The target was a Bacteroidota protein containing a secretion system C-terminal sorting domain, or possibly one domain of that protein: MDYKLNNYPNPFNESTVIEATIPENTSGEIIITDVTGKQVQRVVLSTSKNKVELQGNELGYGIFFYSLYINGEYIQTKKLIRIQ

The starting design was a 94-residue minibinder: DEEEEEEEEELIKKFEELEEKLRELKKRLKKVKSKKDLKKALEEFSELLDEFEELFEELMKNPDVFKELKERFVRNGKKLEEILKALRKIEKEQ

Computed backbone of the complex, before any changes:
Amino acid sequence: MDYKLNNYPNPFNESTVIEATIPENTSGEIIITDVTGKQVQRVVLSTSKNKVELQGNELGYGIFFYSLYINGEYIQTKKLIRIQ
Amino acid sequence: DEEEEEEEEELIKKFEELEEKLRELKKRLKKVKSKKDLKKALEEFSELLDEFEELFEELMKNPDVFKELKERFVRNGKKLEEILKALRKIEKEQ
């Protein structure tokens, strides 16, 4: 299945929108980590709410990863870059 | 087991390749003087970020291997952030 995990814009400063395809009758979760693997944010997605806006001021500048989990199973990771 | 050992060996080789490219890019940054030089460095950095992302994804699929290589992953991630900061500083000077 293609989960279409992405964010735009990337790189970003003020905000970016993370979007993923969430199968019906499943729960979606995005874990955002820094380059050390430390979780810095968590967001929940569903079939009907498959987009979330991430505010830059909640992160800091640098390189992050966001990883999609469906029903607790790891699916995919993409990079997220915040620059001034 | 043998499959995990082979996967770990392949991932270590990818770390070695990435680390060499990181060292070469750091050397290139010291020689950046023109917008053309900066463009080449940014393209090379973008390729390294793609490789690091793929490496992270492979490690996430192999949690036991990731546990063994965690410190190495963290070191390279920090080096990538150092390079990003250096590139941004050079870009502002252009």

The site lay mainly on the target's strands, with nonpolar side chains (I63, F65, I81) near polar and charged ones (T33, Y74, T77, K79), and loop residues V35, T36 and I83 at its margins. The binder met it with helices 2 and 3. All structures were computed, and the effect of each substitution was inferred from them rather than measured.

The first candidate changed F to R at position 56, in helix 2, and was predicted to destabilize the complex greatly. The phenylalanine had rested on target F65 and T77, whereas the arginine only hydrogen-bonded to T77. Binder E53 also lost its backbone hydrogen bond to target K79, so the cost may have extended along the helix.

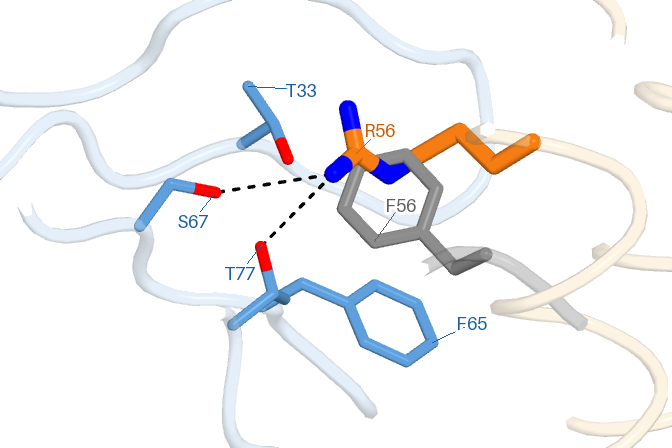
F to R at position 56 near target F65 and T77, with the old side chain gray, the new one orange and target residues blue. These views use one predicted model apiece and draw its polar contacts as dashes; some don't hold up in repeat predictions, and the text doesn't count them.

Changing K to R at position 61, also in helix 2, improved predicted binding. The arginine still lay against target Y74 and added a hydrogen bond to the backbone of target I75, plausibly because its broad guanidinium group offers more ways to donate one. This candidate became the current lead.

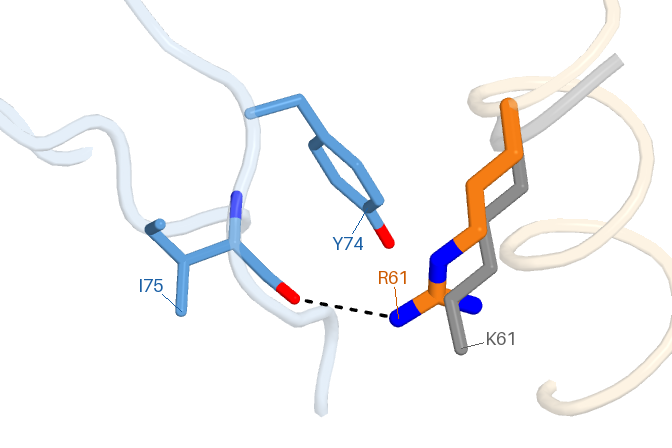
K to R at position 61, with target Y74 and I75.

Next came F to Y at position 73, L to F at position 84 and R to F at position 88, all in helix 3. Together they were predicted to be very harmful. The new rings kept the old packing partners, and binder F84 also reached target I81, but binder E53 lost its salt bridge to target K79. The added bulk may have shifted the binder, though no single substitution could be blamed.

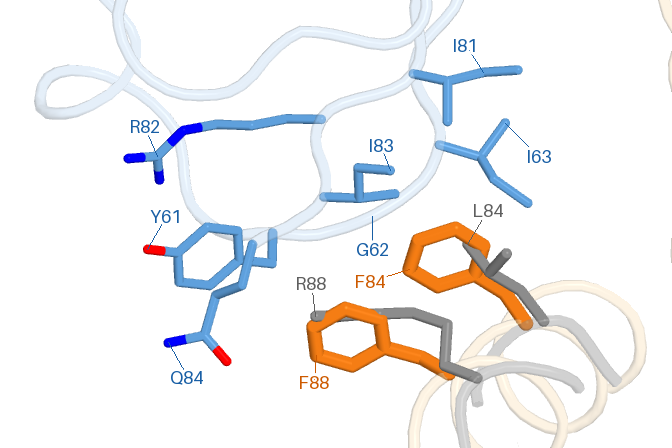
L to F at position 84 and R to F at position 88, near target I63, I81 and I83.

A candidate combining L to I at position 11, F to R at position 56 and E to D at position 57 was predicted to stabilize the complex, and became the current lead. Position 11, in helix 1, had no lasting target contact. Binder R56 now packed against target F65 and T77 and hydrogen-bonded to T33. The shorter D57 kept the bond to the backbone of target T77 and added one to Y74. Arginine had fared badly alone, so its effect apparently depended on the accompanying substitutions.

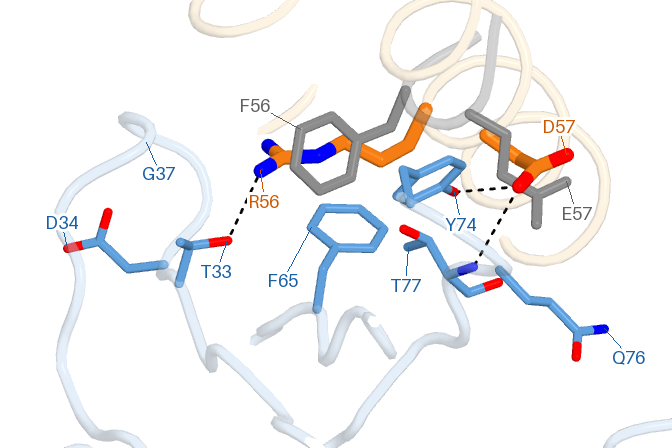
F to R at position 56 and E to D at position 57, near target T33, F65, Y74 and T77.

Predicted binding was reduced by D to S at position 50, D to S at position 57 and F to W at position 73. Binder S57 preserved the hydrogen bonds, and W73 still touched target F65. However, S50 offered target K79 only a neutral hydrogen bond, and binder E53 also lost its salt bridge there. Leaving that lysine without charged partners was one plausible cause.

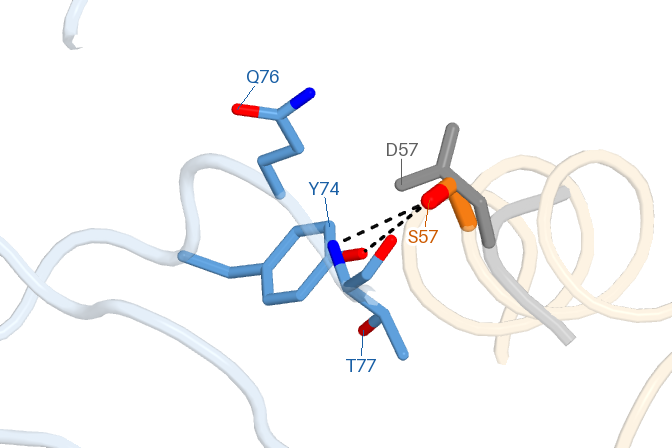
D to S at position 57, with target Y74, Q76 and T77.

The combination of D to L at position 57, M to W at position 60 and R to T at position 88 was predicted to be strongly destabilizing. Leucine touched target Y74 but could not reproduce the aspartate's hydrogen bonds. Tryptophan lost the methionine's contact with Y74, and threonine only grazed target I83. Binder E53 also lost its bond to the backbone of target K79.

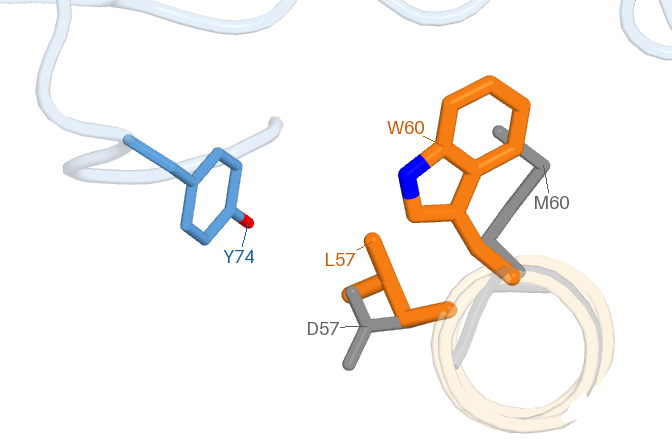
D to L at position 57 and M to W at position 60 near target Y74, with the old binder overlaid on the new pose.

On its own, D to Y at position 57 sharply reduced predicted binding. The ring packed against target Y74, but the hydrogen bonds to Y74 and T77 disappeared, as did those links binder E53 had made to target K79. Like the leucine result, this suggested that packing could not replace a compact hydrogen-bonding group here.

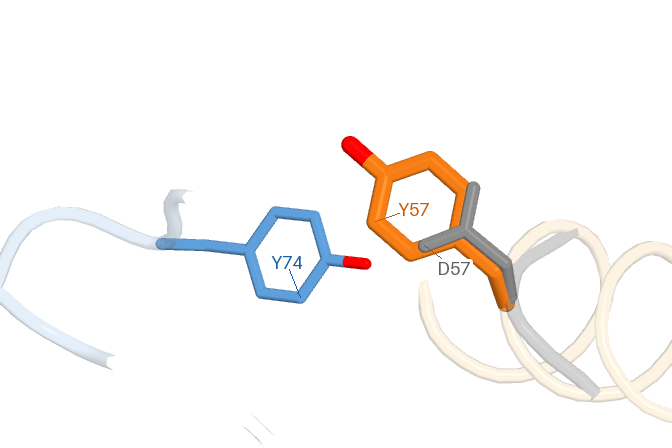
D to Y at position 57 near target Y74, with the old binder overlaid on the new pose.

Substituting L to W at position 49, in helix 2, was predicted to be severely harmful. Leucine had fitted against target I63 and K79; with tryptophan, the binder could not be placed reliably. The indole was probably too large for the space.

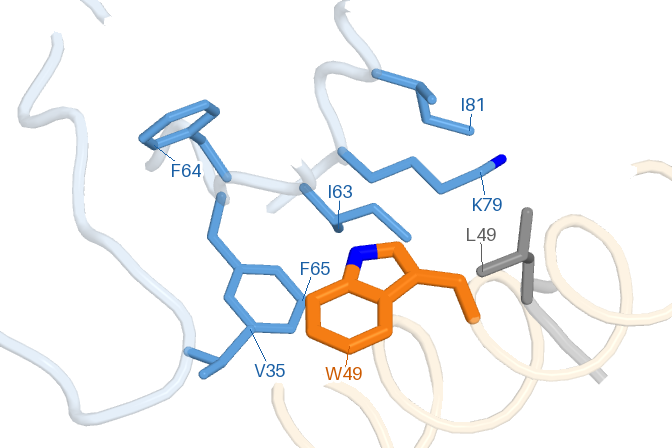
L to W at position 49, near target I63, F65, K79 and I81.

Predicted binding improved with I to K at position 12, L to A at position 49 and F to L at position 52. Position 12 made no persistent target contact. Binder A49 gave up target I63 but kept K79, and L52 still met target F65. Meanwhile, binder F45 reached target I81 and binder L80 reached target I63. Smaller side chains may have let these neighbours settle closer, although no substitution was isolated. All three entered the current lead.

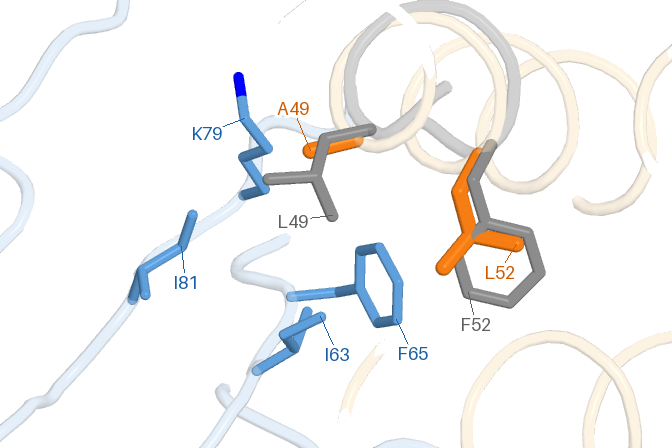
L to A at position 49 and F to L at position 52, with target I63, F65, K79 and I81.

A change of A to K at position 49 was predicted to destabilize the complex severely. Alanine had sat against target K79, but lysine left the binding arrangement uncertain. Crowding and repulsion between the two positive charges were both likely contributors.

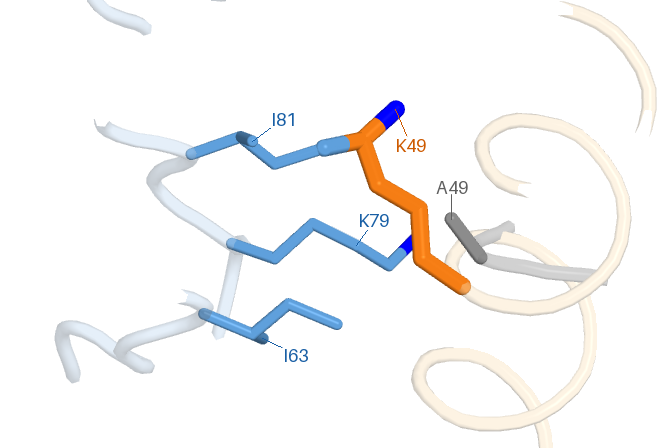
A to K at position 49, with target I63, K79 and I81.

In helix 3, E to N at position 81 left predicted binding essentially unchanged, and the current lead was retained. Asparagine lost the packing against target V35, G62 and I63 but kept the hydrogen bond to the I63 backbone, suggesting that neither length nor charge was essential.

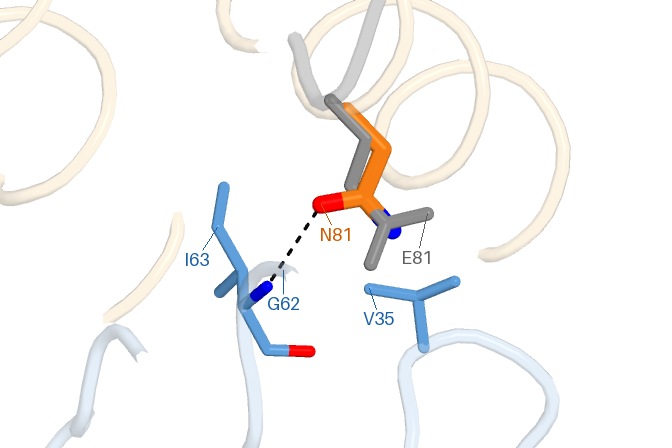
E to N at position 81, with target V35, G62 and I63.

The substitution D to S at position 64, in helix 3, was predicted to be harmless. Neither residue engaged the target consistently, and it was not carried forward.

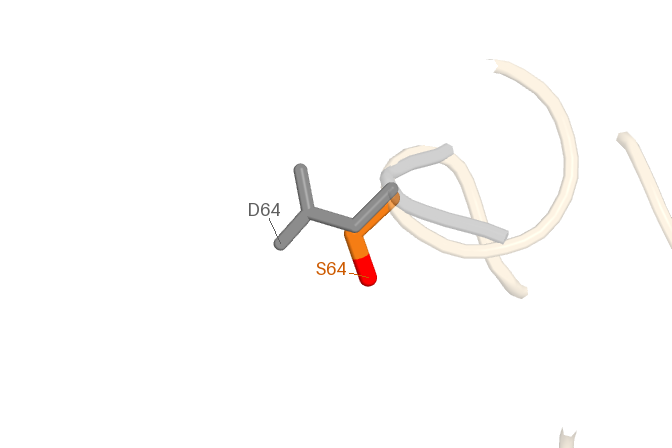
D to S at position 64, with no target residue close enough to draw.

With D to E at position 50, predicted binding stayed about the same. Either carboxylate formed the salt bridge to target K79, so the extra methylene seemed immaterial. The current lead kept aspartate.

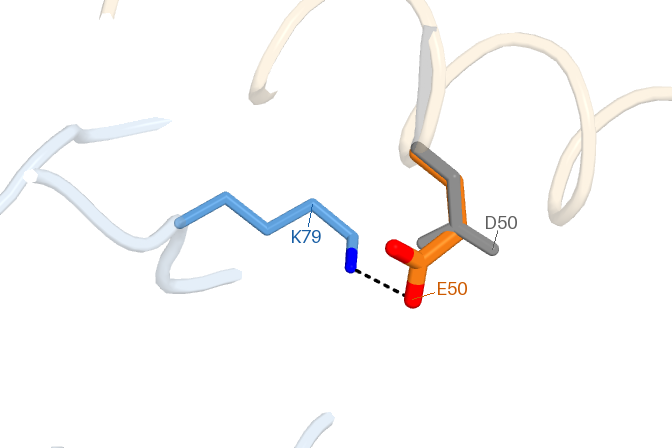
D to E at position 50, with target K79.

Combining E to A at position 9, L to I at position 55 and E to N at position 81 was predicted to be neutral, and was not adopted. The first two positions lacked stable target contacts, while asparagine again bonded to the backbone of target I63. Binder F45 left target I81 without evident cost.

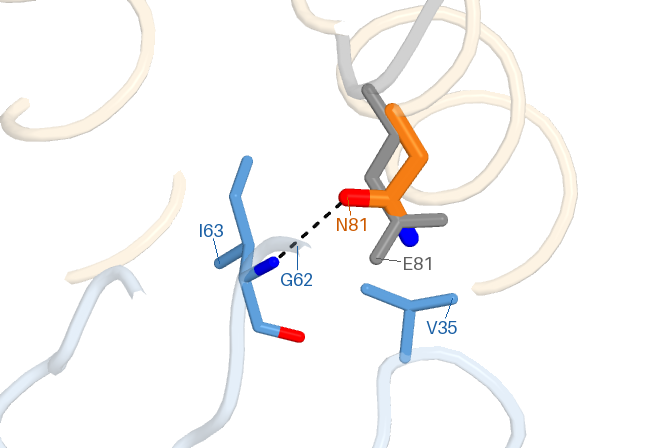
E to N at position 81 in this combination, near target V35, G62 and I63.

In a binder loop, V to A at position 32 made no appreciable difference to predicted binding. Neither side chain held a contact with the target, and valine stayed.

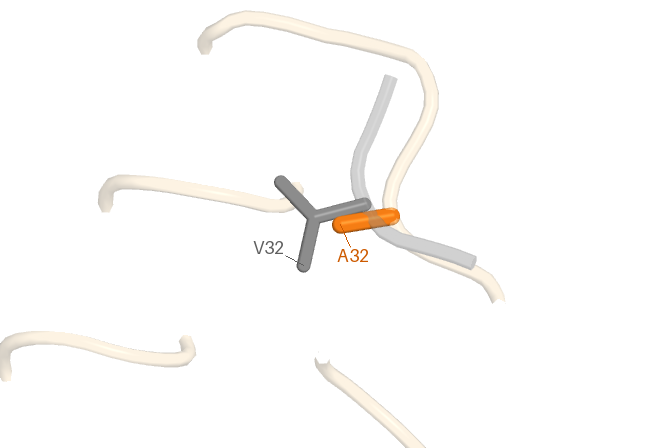
V to A at position 32, with no target residue near enough to show.

Another candidate carried E to L at position 8, M to G at position 60 and K to W at position 70. It was predicted to be harmless but did not displace the current lead. Position 8 had no regular target contact. Glycine nearly lost touch with target Y74, and binder R56 lost its bond to target T33, while tryptophan settled against target T36 and G37. Gains and losses may have cancelled.

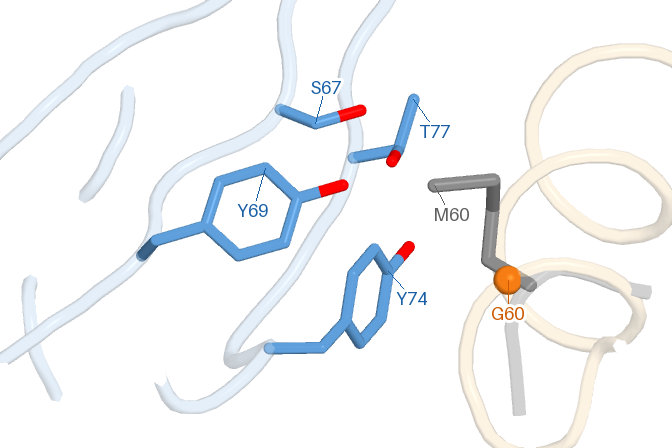
M to G at position 60, with target S67, Y69, Y74 and T77.

Predicted binding was about unchanged by R to A at position 56, E to N at position 81 and R to D at position 88, so the current lead stood. Alanine gave up target T33 and T77 but still touched F65, asparagine kept the bond to target I63, and aspartate merely brushed target Q84. Neither arginine appeared indispensable in this setting.

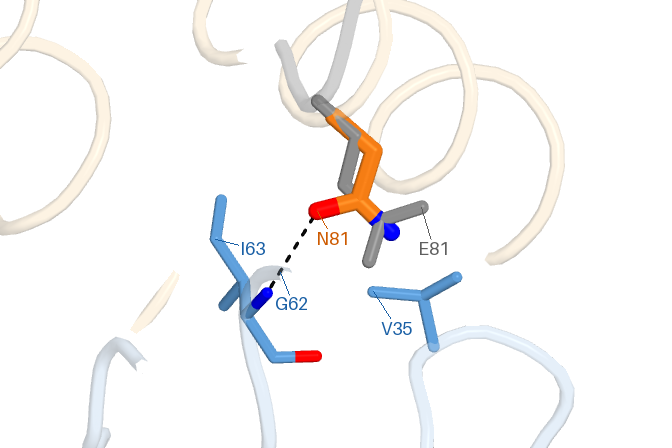
E to N at position 81 in this candidate, beside target V35, G62 and I63.

The set A to L at position 49, L to F at position 80 and E to S at position 81 was predicted to be harmful. Leucine added packing against target I63 and I81, but binder F80 scarcely reached target I63 and binder F45 lost target I81. Unlike asparagine, serine did not keep the backbone hydrogen bond. These effects could not be separated.

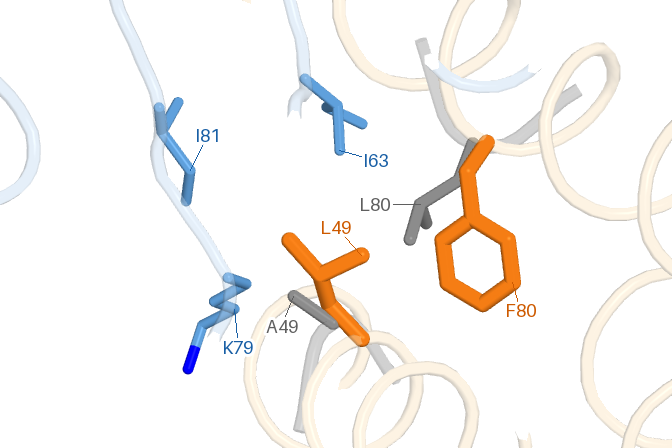
A to L at position 49 and L to F at position 80, with target I63, K79 and I81.

The best design overall carried I11, K12, A49, L52, R56, D57 and R61. Its interface was modelled with confidence, and its predicted binding was greatly improved over the start: DEEEEEEEEEIKKKFEELEEKLRELKKRLKKVKSKKDLKKALEEFSELADELEELRDELMRNPDVFKELKERFVRNGKKLEEILKALRKIEKEQ

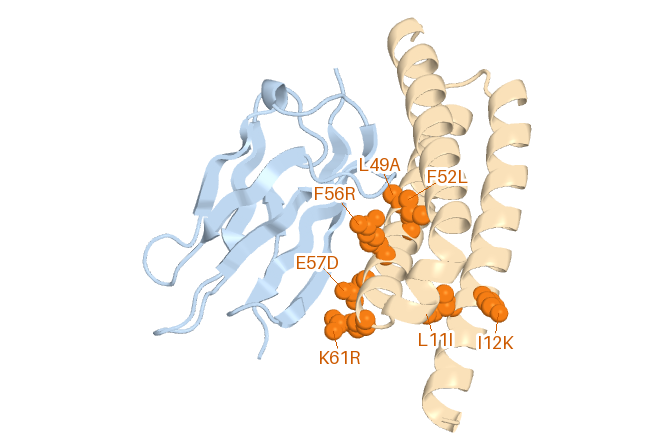
The final complex, with the target pale blue, the binder pale orange and side chains that differ from the start as orange spheres.

The predictions favored a binder whose helix 2 hydrogen-bonded to the target's strand backbone: E53 to target K79, a compact D57 to target T77, and R61 to target I75. They also favored acidic residues at binder positions 50 and 53, paired with the charge of target K79. Packing against target F65 came from binder positions 52, 56 and 73, and position 56 accepted arginine or alanine in suitable combinations. In helix 3, glutamate or asparagine at position 81 supplied a bond to the backbone of target I63, with leucines at 80 and 84 covering target I63 and I83. Position 49 did best with alanine, introduced alongside L52. The changes to avoid were tryptophan or lysine at 49, large side chains that gave up the hydrogen bonds at 57, and, less certainly, several added aromatics in helix 3.